Side chains at the interface of a minibinder and prephenate dehydrogenase

The target is prephenate dehydrogenase from Alteromonadaceae, possibly a single domain of it: MNQVIDSLKQNLQLLYRKALDADARLDQLSAQGKGKFQQIFPAHAGFGTDNTRFSPYVAEVAEQVLQIEQAIDTPEPELIADTVKKMELLFSTLANFSASLKS

The starting design is a minibinder of 83 residues: MSEEARELLAELADDDELMFRLFAIQYRTMLADGFSEEEALKVLRKVVRLKRRGPPRGGYAYYMRVLMRYRRRAREEAEEEAA

The predicted pose of the binder on its target:
């Protein structure tokens, strides 16, 4: 379990860096009047927040990692799987966002 | 994803589904950062080679950190050559 938790934390650190960079880019576009304001994920994606920036979604994932770490007994496998799914969604969406800026 | 990439990631994860997905995130991140598939495979091969040769098995967190370090160095080297 400690190896899994540490791996989640390492991925979370990278995710935060990419989200901060993406949010800074969104702020620049908004300041130039060049952004559409859409939520990053639809409500059915499973996140408890909706936002036009990436960092709040990453913060939700970070809270889930903390819940996994603080579990007195074995964490629910479903919570761990959901956390990985959300990480996959965020990394994929950040990659697509970065690709869209190059055109 | 190529069959080679899938095999290397599965070996890093010891065939664990959860860890495979986490290592796969790192592989896909290399591609998103501009690595060709060949360049990304080169990084994966280095980490797997270390896992096969090294001291008694470290855990997933160790090889995840090594993967991130090798990716960072490869990206820094590419940026320095372009400068």
């Amino acid at each position: 379990m400690n190896q899994v938790i540490d791996s989640l934390k390492q991925n979370l650190q990278l995710l935060y860096r990419k989200a901060l960079d993406a949010d800074a880019r969104l702020d620049q576009l908004s300041a130039q009047g060049k952004g559409k304001f859409q939520q990053i994920f639809p409500a059915h994606a499973g996140f408890g927040t909706d936002n036009t920036r990436f960092s709040p979604y990453v913060a939700e994932v970070a809270e889930q990692v903390l819940q996994i770490e603080q579990a007195i007994d074995t964490p629910e496998p479903e919570l761990i799987a959901d956390t990985v799914k959300k990480m996959e969604l965020l990394f994929s969406t950040l990659a697509n966002f970065s690709a869209s800026l190059k055109s | 994803m190529s069959e080679e990439a899938r095999e290397l990631l599965a070996e890093l994860a010891d065939d664990d589904e959860l860890m495979f997905r986490l290592f796969a995130i790192q592989y896909r991140t290399m591609l998103a950062d501009g690595f060709s598939e060949e360049e990304a495979l080169k990084v994966l091969r280095k980490v797997v080679r270390l896992k096969r040769r090294g001291p008694p098995r470290g855990g997933y967190a160790y090889y995840m950190r090594v993967l991130m370090r090798y990716r960072r160095r490869a990206r820094e080297e590419a940026e320095e050559e372009a400068a």

The site is a helical surface with a largely hydrophobic patch, including target Leu8, Ile80, Val84, Met87 and Phe91, bordered by polar residues such as Gln3, Gln10, Asn11, Lys18 and Glu88. The binder's second helix lies along the patch, and its fourth helix meets the stretch from target Gln3 to Asn11.

All structures and binding effects here are model predictions, not experimental findings. Each round makes substitutions in the template, the best design so far, and compares the variant with it.

Round 1 makes p.Arg65His in the fourth helix, where the arginine has a hydrogen bond to target Gln10 involving the backbone. The variant is about as good a predicted binder as the template, which stays. Histidine keeps the bond, although binder Leu18 loses its packing on target Val84. A backbone interaction plausibly has little need of arginine's charge.

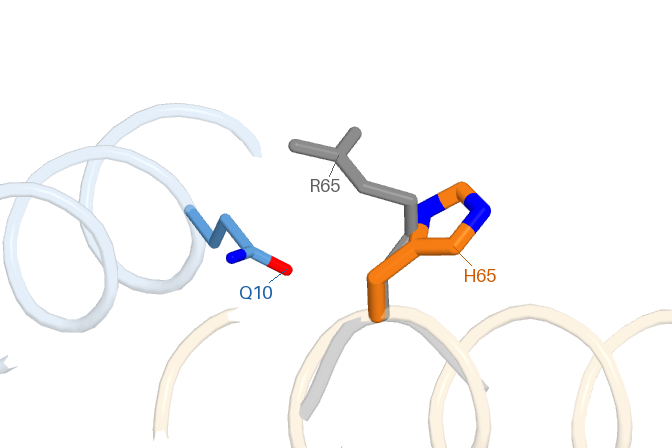
The p.Arg65His site, with the old side chain in gray, the new one in orange and target Gln10 in blue. The close-ups each come from a single predicted structure, whose polar contacts are dashed; some don't hold up in repeat predictions, and the text doesn't count them.

Round 2 combines p.Arg65Tyr with p.Arg71Glu. Binder Arg65 has its backbone bond to target Gln10, while Arg71, on the same helix, only grazes target Leu14. The result is a much poorer predicted binder. Tyrosine retains the bond, the glutamate has no steady target contact, and binder Leu18 again leaves target Val84. That loss was tolerated in round 1, so the contacts do not explain the drop; either the bulky ring or the charge reversal could be responsible.

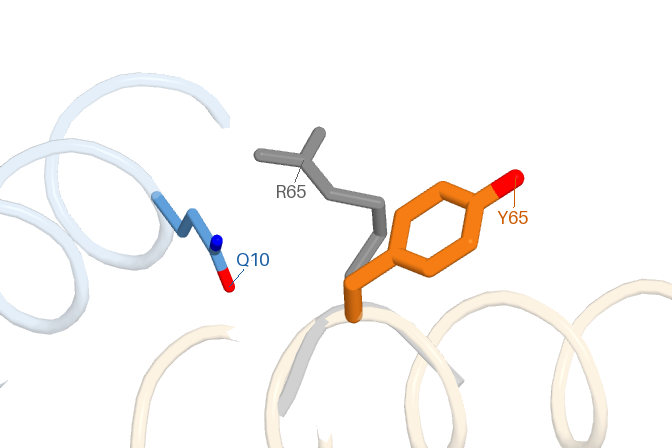
Substitution p.Arg65Tyr beside target Gln10.

Round 3 pairs p.Gln26Asn with p.Ala61Ser. Binder Gln26, in the second helix, hydrogen-bonds to target Asn11. Binder Ala61, in the fourth, packs against target Gln3 and Asp6 and has backbone bonds to Gln3 and Gln10. As a predicted binder, the variant is level with the template and is not kept. The shorter amide still reaches target Asn11, and serine preserves alanine's contacts while adding a hydrogen bond to Gln3. That bond may merely replace one the hydroxyl would make with water.

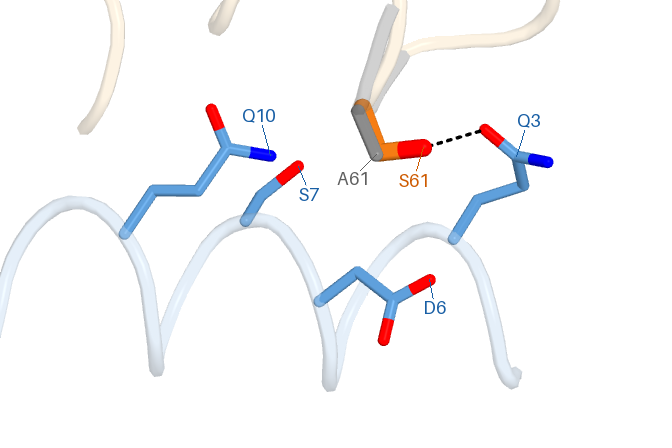
Substitution p.Ala61Ser among target Gln3, Asp6, Ser7 and Gln10.

In round 4 the substitutions are p.Leu18Lys and p.Tyr62Ile. Binder Leu18, in the second helix, rests on target Ile80 and Val84, whereas Tyr62, in the fourth, just brushes target Gln3. This is a far poorer predicted binder, with no reliable placement on the target. Putting a charge against hydrophobic side chains is the likelier cause, though the two changes are not separated.

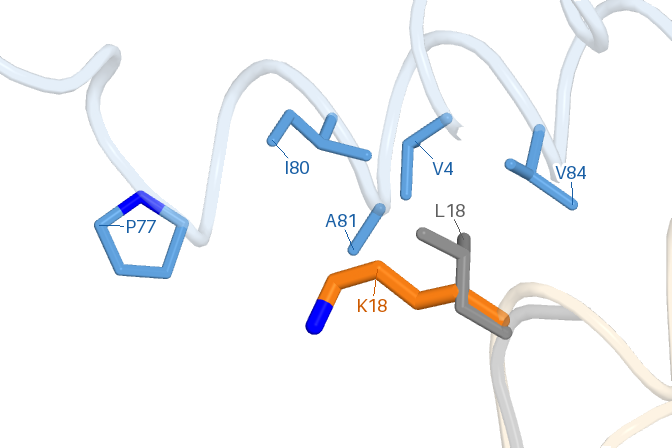
Substitution p.Leu18Lys with target Val4, Ile80, Ala81 and Val84.

Round 5 introduces p.Arg21Lys and p.Gly59Tyr. Binder Arg21, in the second helix, packs on target Val84 and Glu88 and forms a salt bridge with the latter; Gly59, in a loop, lies at the edge of contact with target Gln3. A much poorer predicted binder results, and its position in the complex is uncertain. Lysine keeps the charge but lacks arginine's reach and flat guanidinium group. Alternatively, the loop may need glycine's flexibility or have no room for tyrosine.

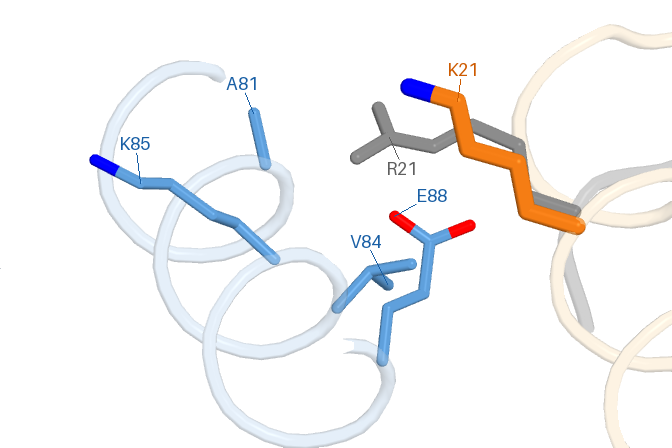
Substitution p.Arg21Lys near target Ala81, Val84, Lys85 and Glu88.

Round 6 tests p.Thr29Ala with p.Ala61Arg. Binder Thr29, in the second helix, lightly touches target Leu14, Lys18 and Phe91, and Ala61 sits against target Gln3 and Asp6 with its backbone bonds to Gln3 and Gln10. The variant is a poorer predicted binder. The new alanine's contacts remain faint, while the arginine gains a salt bridge to target Asp6 but gives up packing on Gln3.

Elsewhere, binder Ile25 loses target Met87 and binder Arg65 loses its bond to target Gln10. Binder Leu18 picks up target Val4, and binder Arg71 packs on target Leu14, close to the like charge of target Lys18. One or both substitutions seem to shift the interface at a cost the new salt bridge does not repay.

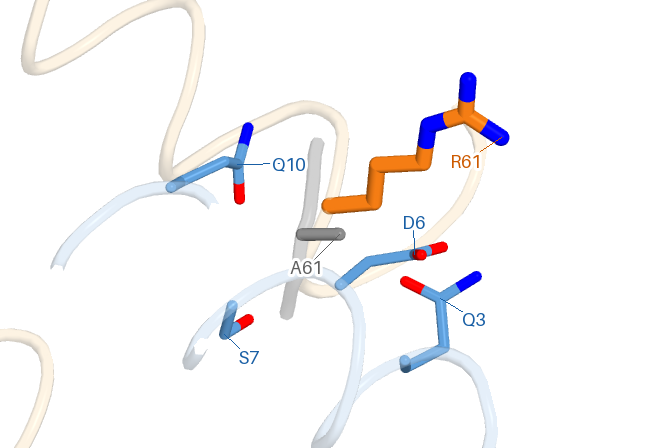
Substitution p.Ala61Arg with target Gln3, Asp6, Ser7 and Gln10.

Round 7 makes p.Met19Leu alone, at a second-helix position that skims target Val4 and Ser7. It yields a far poorer predicted binder, with no trustworthy bound arrangement. Such light contacts hardly account for this. Perhaps methionine's flexible, unbranched chain fits a space that branched leucine cannot.

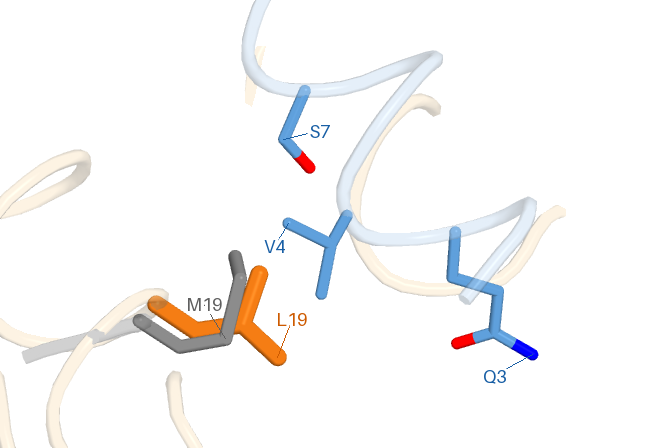
Substitution p.Met19Leu facing target Gln3, Val4 and Ser7.

Round 8 brings p.Leu18Ile and p.Arg57Lys. Binder Leu18 packs on target Ile80 and Val84, and Arg57, in a loop, has no lasting contact with the target. The variant is a better predicted binder and becomes the template, carrying both substitutions. Isoleucine touches the same partners, and the lysine makes no steady contact either. Different branching may fit the hydrophobic patch more snugly, but a contribution from the loop cannot be excluded.

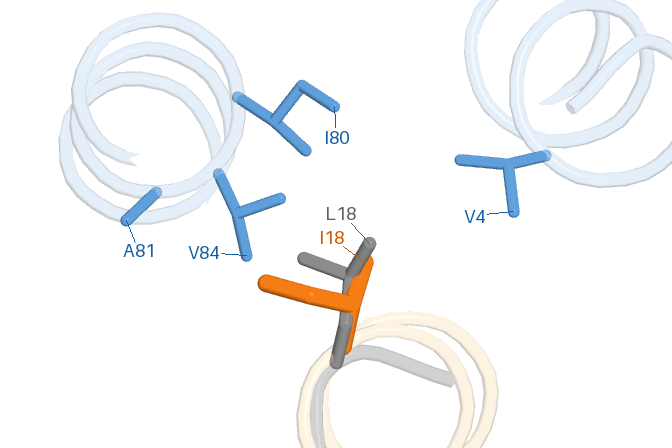
Substitution p.Leu18Ile beside target Val4, Ile80, Ala81 and Val84.

Round 9 makes p.Tyr60Leu in the fourth helix, where the tyrosine packs on target Gln3 and shares a backbone hydrogen bond with it. Out of this comes a better predicted binder, the new template. Leucine keeps the bond without the packing. Binder Ile18 gains target Val4 and binder Met64 gains target Ser7, while binder Arg21 stops packing on target Glu88 but holds the salt bridge. A side chain smaller than tyrosine may let the helices settle more comfortably.

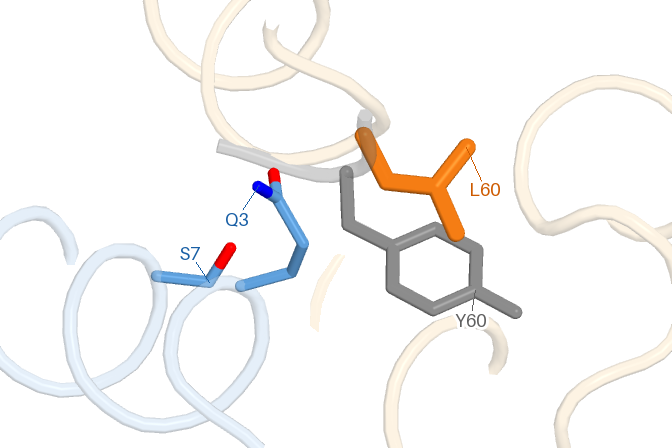
Substitution p.Tyr60Leu near target Gln3 and Ser7.

Round 10 joins p.Thr29Val to p.Leu60His. Binder Thr29 only grazes target Leu14, Lys18 and Phe91, and Leu60 has the backbone bond to target Gln3. Together they give a better predicted binder, and both enter the template. Valine now packs on target Leu14 and Phe91, and histidine maintains the bond. The Val4 and Ser7 contacts gained in round 9 disappear, as does a backbone bond from binder Gly58 to target Gln3. Exchanging threonine's hydroxyl for a methyl suits these hydrophobic neighbors and is an appealing explanation, although histidine may share the credit.

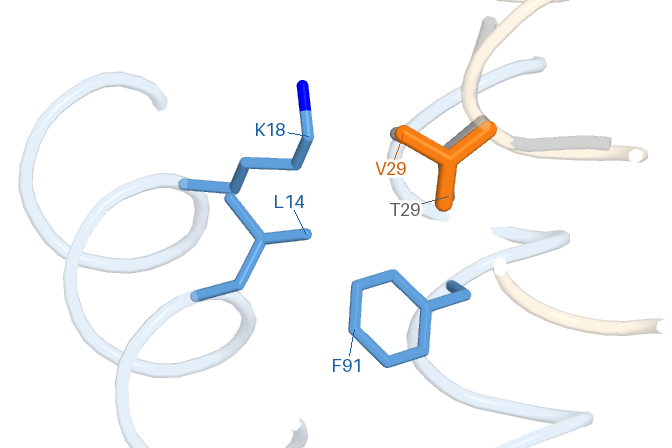
Substitution p.Thr29Val with target Leu14, Lys18 and Phe91.

Round 11 tries p.Arg21Phe, replacing the arginine that lies on target Val84 and forms a salt bridge with target Glu88. This single change makes a much poorer predicted binder, which cannot be placed with confidence. Phenylalanine offers hydrophobic surface but cannot pair with a carboxylate. Taken with round 5, this suggests that arginine's combination of length and charge matters.

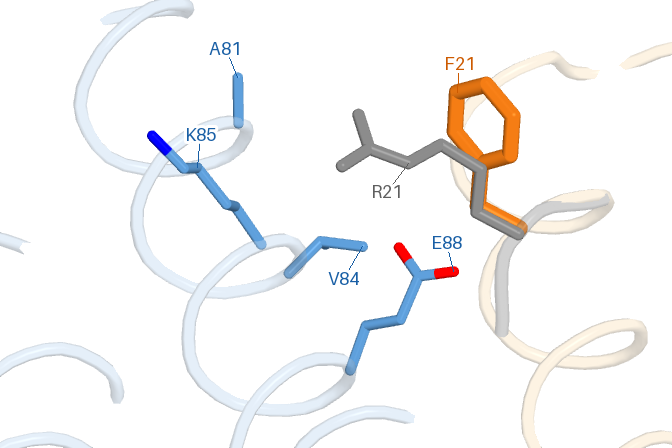
Substitution p.Arg21Phe among target Ala81, Val84, Lys85 and Glu88.

Round 12 applies p.Ala32Leu and p.Asp33Glu in the second helix. Binder Ala32 packs on target Ala95, and Asp33 forms a salt bridge with target Lys18. Relative to the template, the variant is a far poorer predicted binder. Leucine touches both target Ala95 and Lys18, and glutamate keeps the bridge, but binder Leu22 loses target Val84. One or both larger side chains may prop this end of the helix away and disturb the central packing.

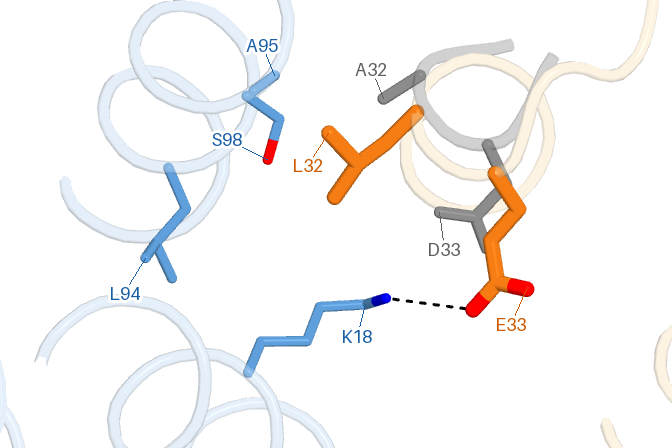
Substitutions p.Ala32Leu and p.Asp33Glu near target Lys18, Leu94, Ala95 and Ser98.

Round 13 combines p.Gln26Asn with p.Tyr70Glu. Binder Gln26 hydrogen-bonds to target Asn11, while Tyr70, in the fourth helix, has no persistent target contact. The pair produces a much poorer predicted binder with no dependable pose. Since asparagine was tolerated in round 3, suspicion falls on the glutamate, which might disrupt the binder's own packing. The template has changed since then, however, so asparagine is not cleared.

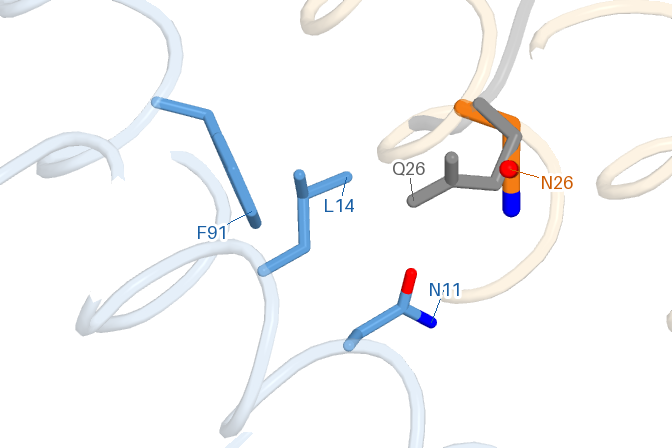
Substitution p.Gln26Asn beside target Asn11, Leu14 and Phe91.

Round 14 repeats p.Arg65His on the current template, where the arginine still has its backbone bond to target Gln10. The variant is neither a clearly better nor a clearly poorer predicted binder, and is set aside. Histidine again preserves the bond, supporting the idea that the charge is dispensable here.

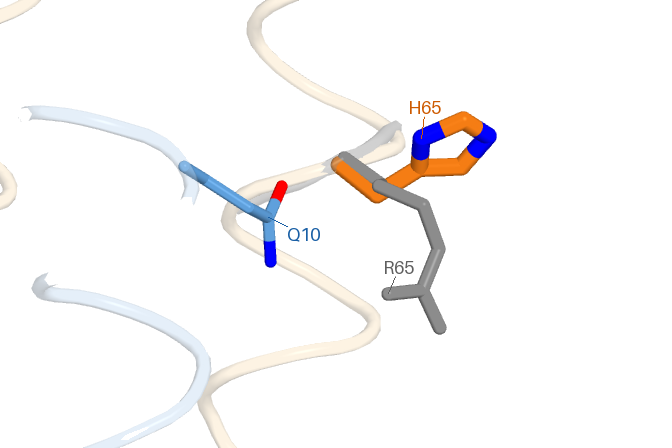
Substitution p.Arg65His next to target Gln10.

Round 15 pairs p.Ala61Ser with p.Tyr62Lys. Binder Ala61 packs on target Gln3 and has backbone bonds to Gln3 and Gln10; Tyr62 makes only glancing contact with Gln3. The outcome is a comparable predicted binder, so the template stands. Serine adds a hydrogen bond, now to target Gln10, lysine has no steady contact, and binder Ile18 regains target Val4. Serine appears small enough to fit, and the tyrosine ring seems inessential.

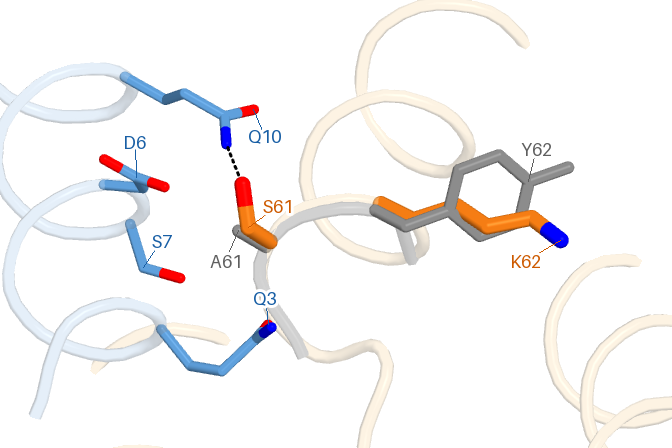
Substitutions p.Ala61Ser and p.Tyr62Lys with target Gln3, Asp6, Ser7 and Gln10.

Round 16 makes p.Leu22Phe and p.Asp33Gly. Binder Leu22, in the second helix, nestles against target Ser7, Leu8 and Val84, and Asp33 pairs with target Lys18. The design is a far poorer predicted binder, lacking a well-defined position on the target. Phenylalanine may overfill the leucine's space, while glycine removes the salt bridge and tends to destabilize helices. Either could suffice.

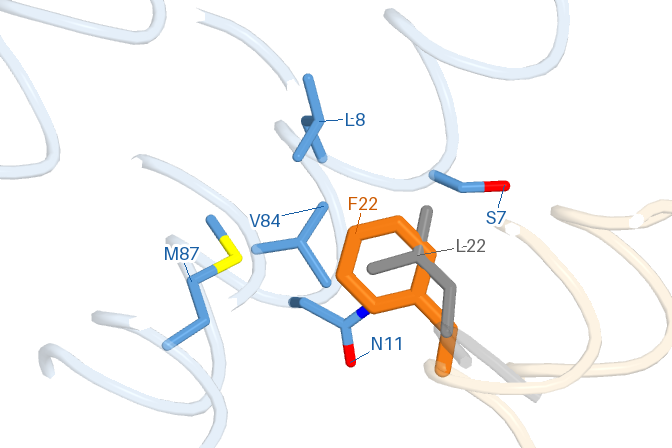
Substitution p.Leu22Phe among target Ser7, Leu8, Asn11, Val84 and Met87.

Round 17 tests p.Leu22Asp with p.Ala61Leu. Binder Leu22 packs on target Ser7, Leu8 and Val84, and Ala61 lies against target Gln3 with backbone bonds to Gln3 and Gln10. A much poorer predicted binder emerges, with no convincing bound structure. Burying aspartate among hydrophobic residues is probably costly, and leucine may crowd a spot where only alanine and serine have been tolerated. Their effects cannot be told apart.

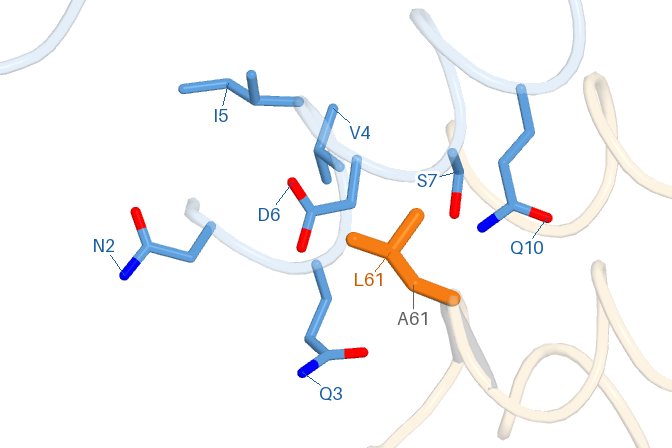
Substitution p.Ala61Leu, with the variant laid onto the earlier design's pose, near target Gln3, Asp6, Ser7 and Gln10.

The best design overall is the template from round 10, a far better predicted binder than the start, with a confidently modelled interface. It carries p.Leu18Ile, p.Thr29Val, p.Arg57Lys and p.Tyr60His.

Its sequence is: MSEEARELLAELADDDEIMFRLFAIQYRVMLADGFSEEEALKVLRKVVRLKRRGPPKGGHAYYMRVLMRYRRRAREEAEEEAA

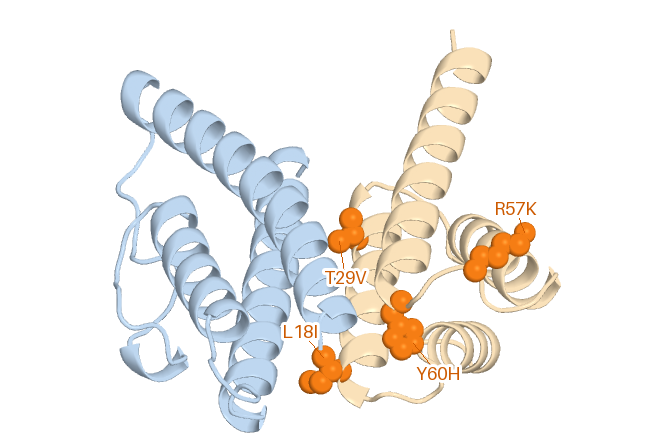
The whole final complex, with the target in pale blue, the binder in pale orange and side chains that differ from the start as orange spheres.

Against this target, the predictions favor a row of medium-sized hydrophobic side chains on the binder's second helix: Ile18 on target Ile80 and Val84, Met19 on target Val4 and Ser7, Leu22 on target Ser7, Leu8 and Val84, Ile25 on target Met87, Glu88 and Phe91, and Val29 on target Leu14 and Phe91. Around that row they favor binder Arg21 paired with target Glu88, an amide at binder position 26 for target Asn11, a small Ala32 against target Ala95, and binder Asp33 paired with target Lys18.

On the fourth helix, binder positions 60, 61 and 65 provide backbone bonds to target Gln3 and Gln10, with binder Met64 and Met68 packing on Gln10. The predictions favor leucine or histidine over tyrosine at 60, and accept alanine or serine at 61 and arginine or histidine at 65. They argue most directly against leucine at binder position 19 and phenylalanine at 21. On the weaker evidence of paired substitutions, they also discourage charge at binder positions 18 and 22, extra bulk at 22, 32, 59 and 61, and glutamate at 70 or 71.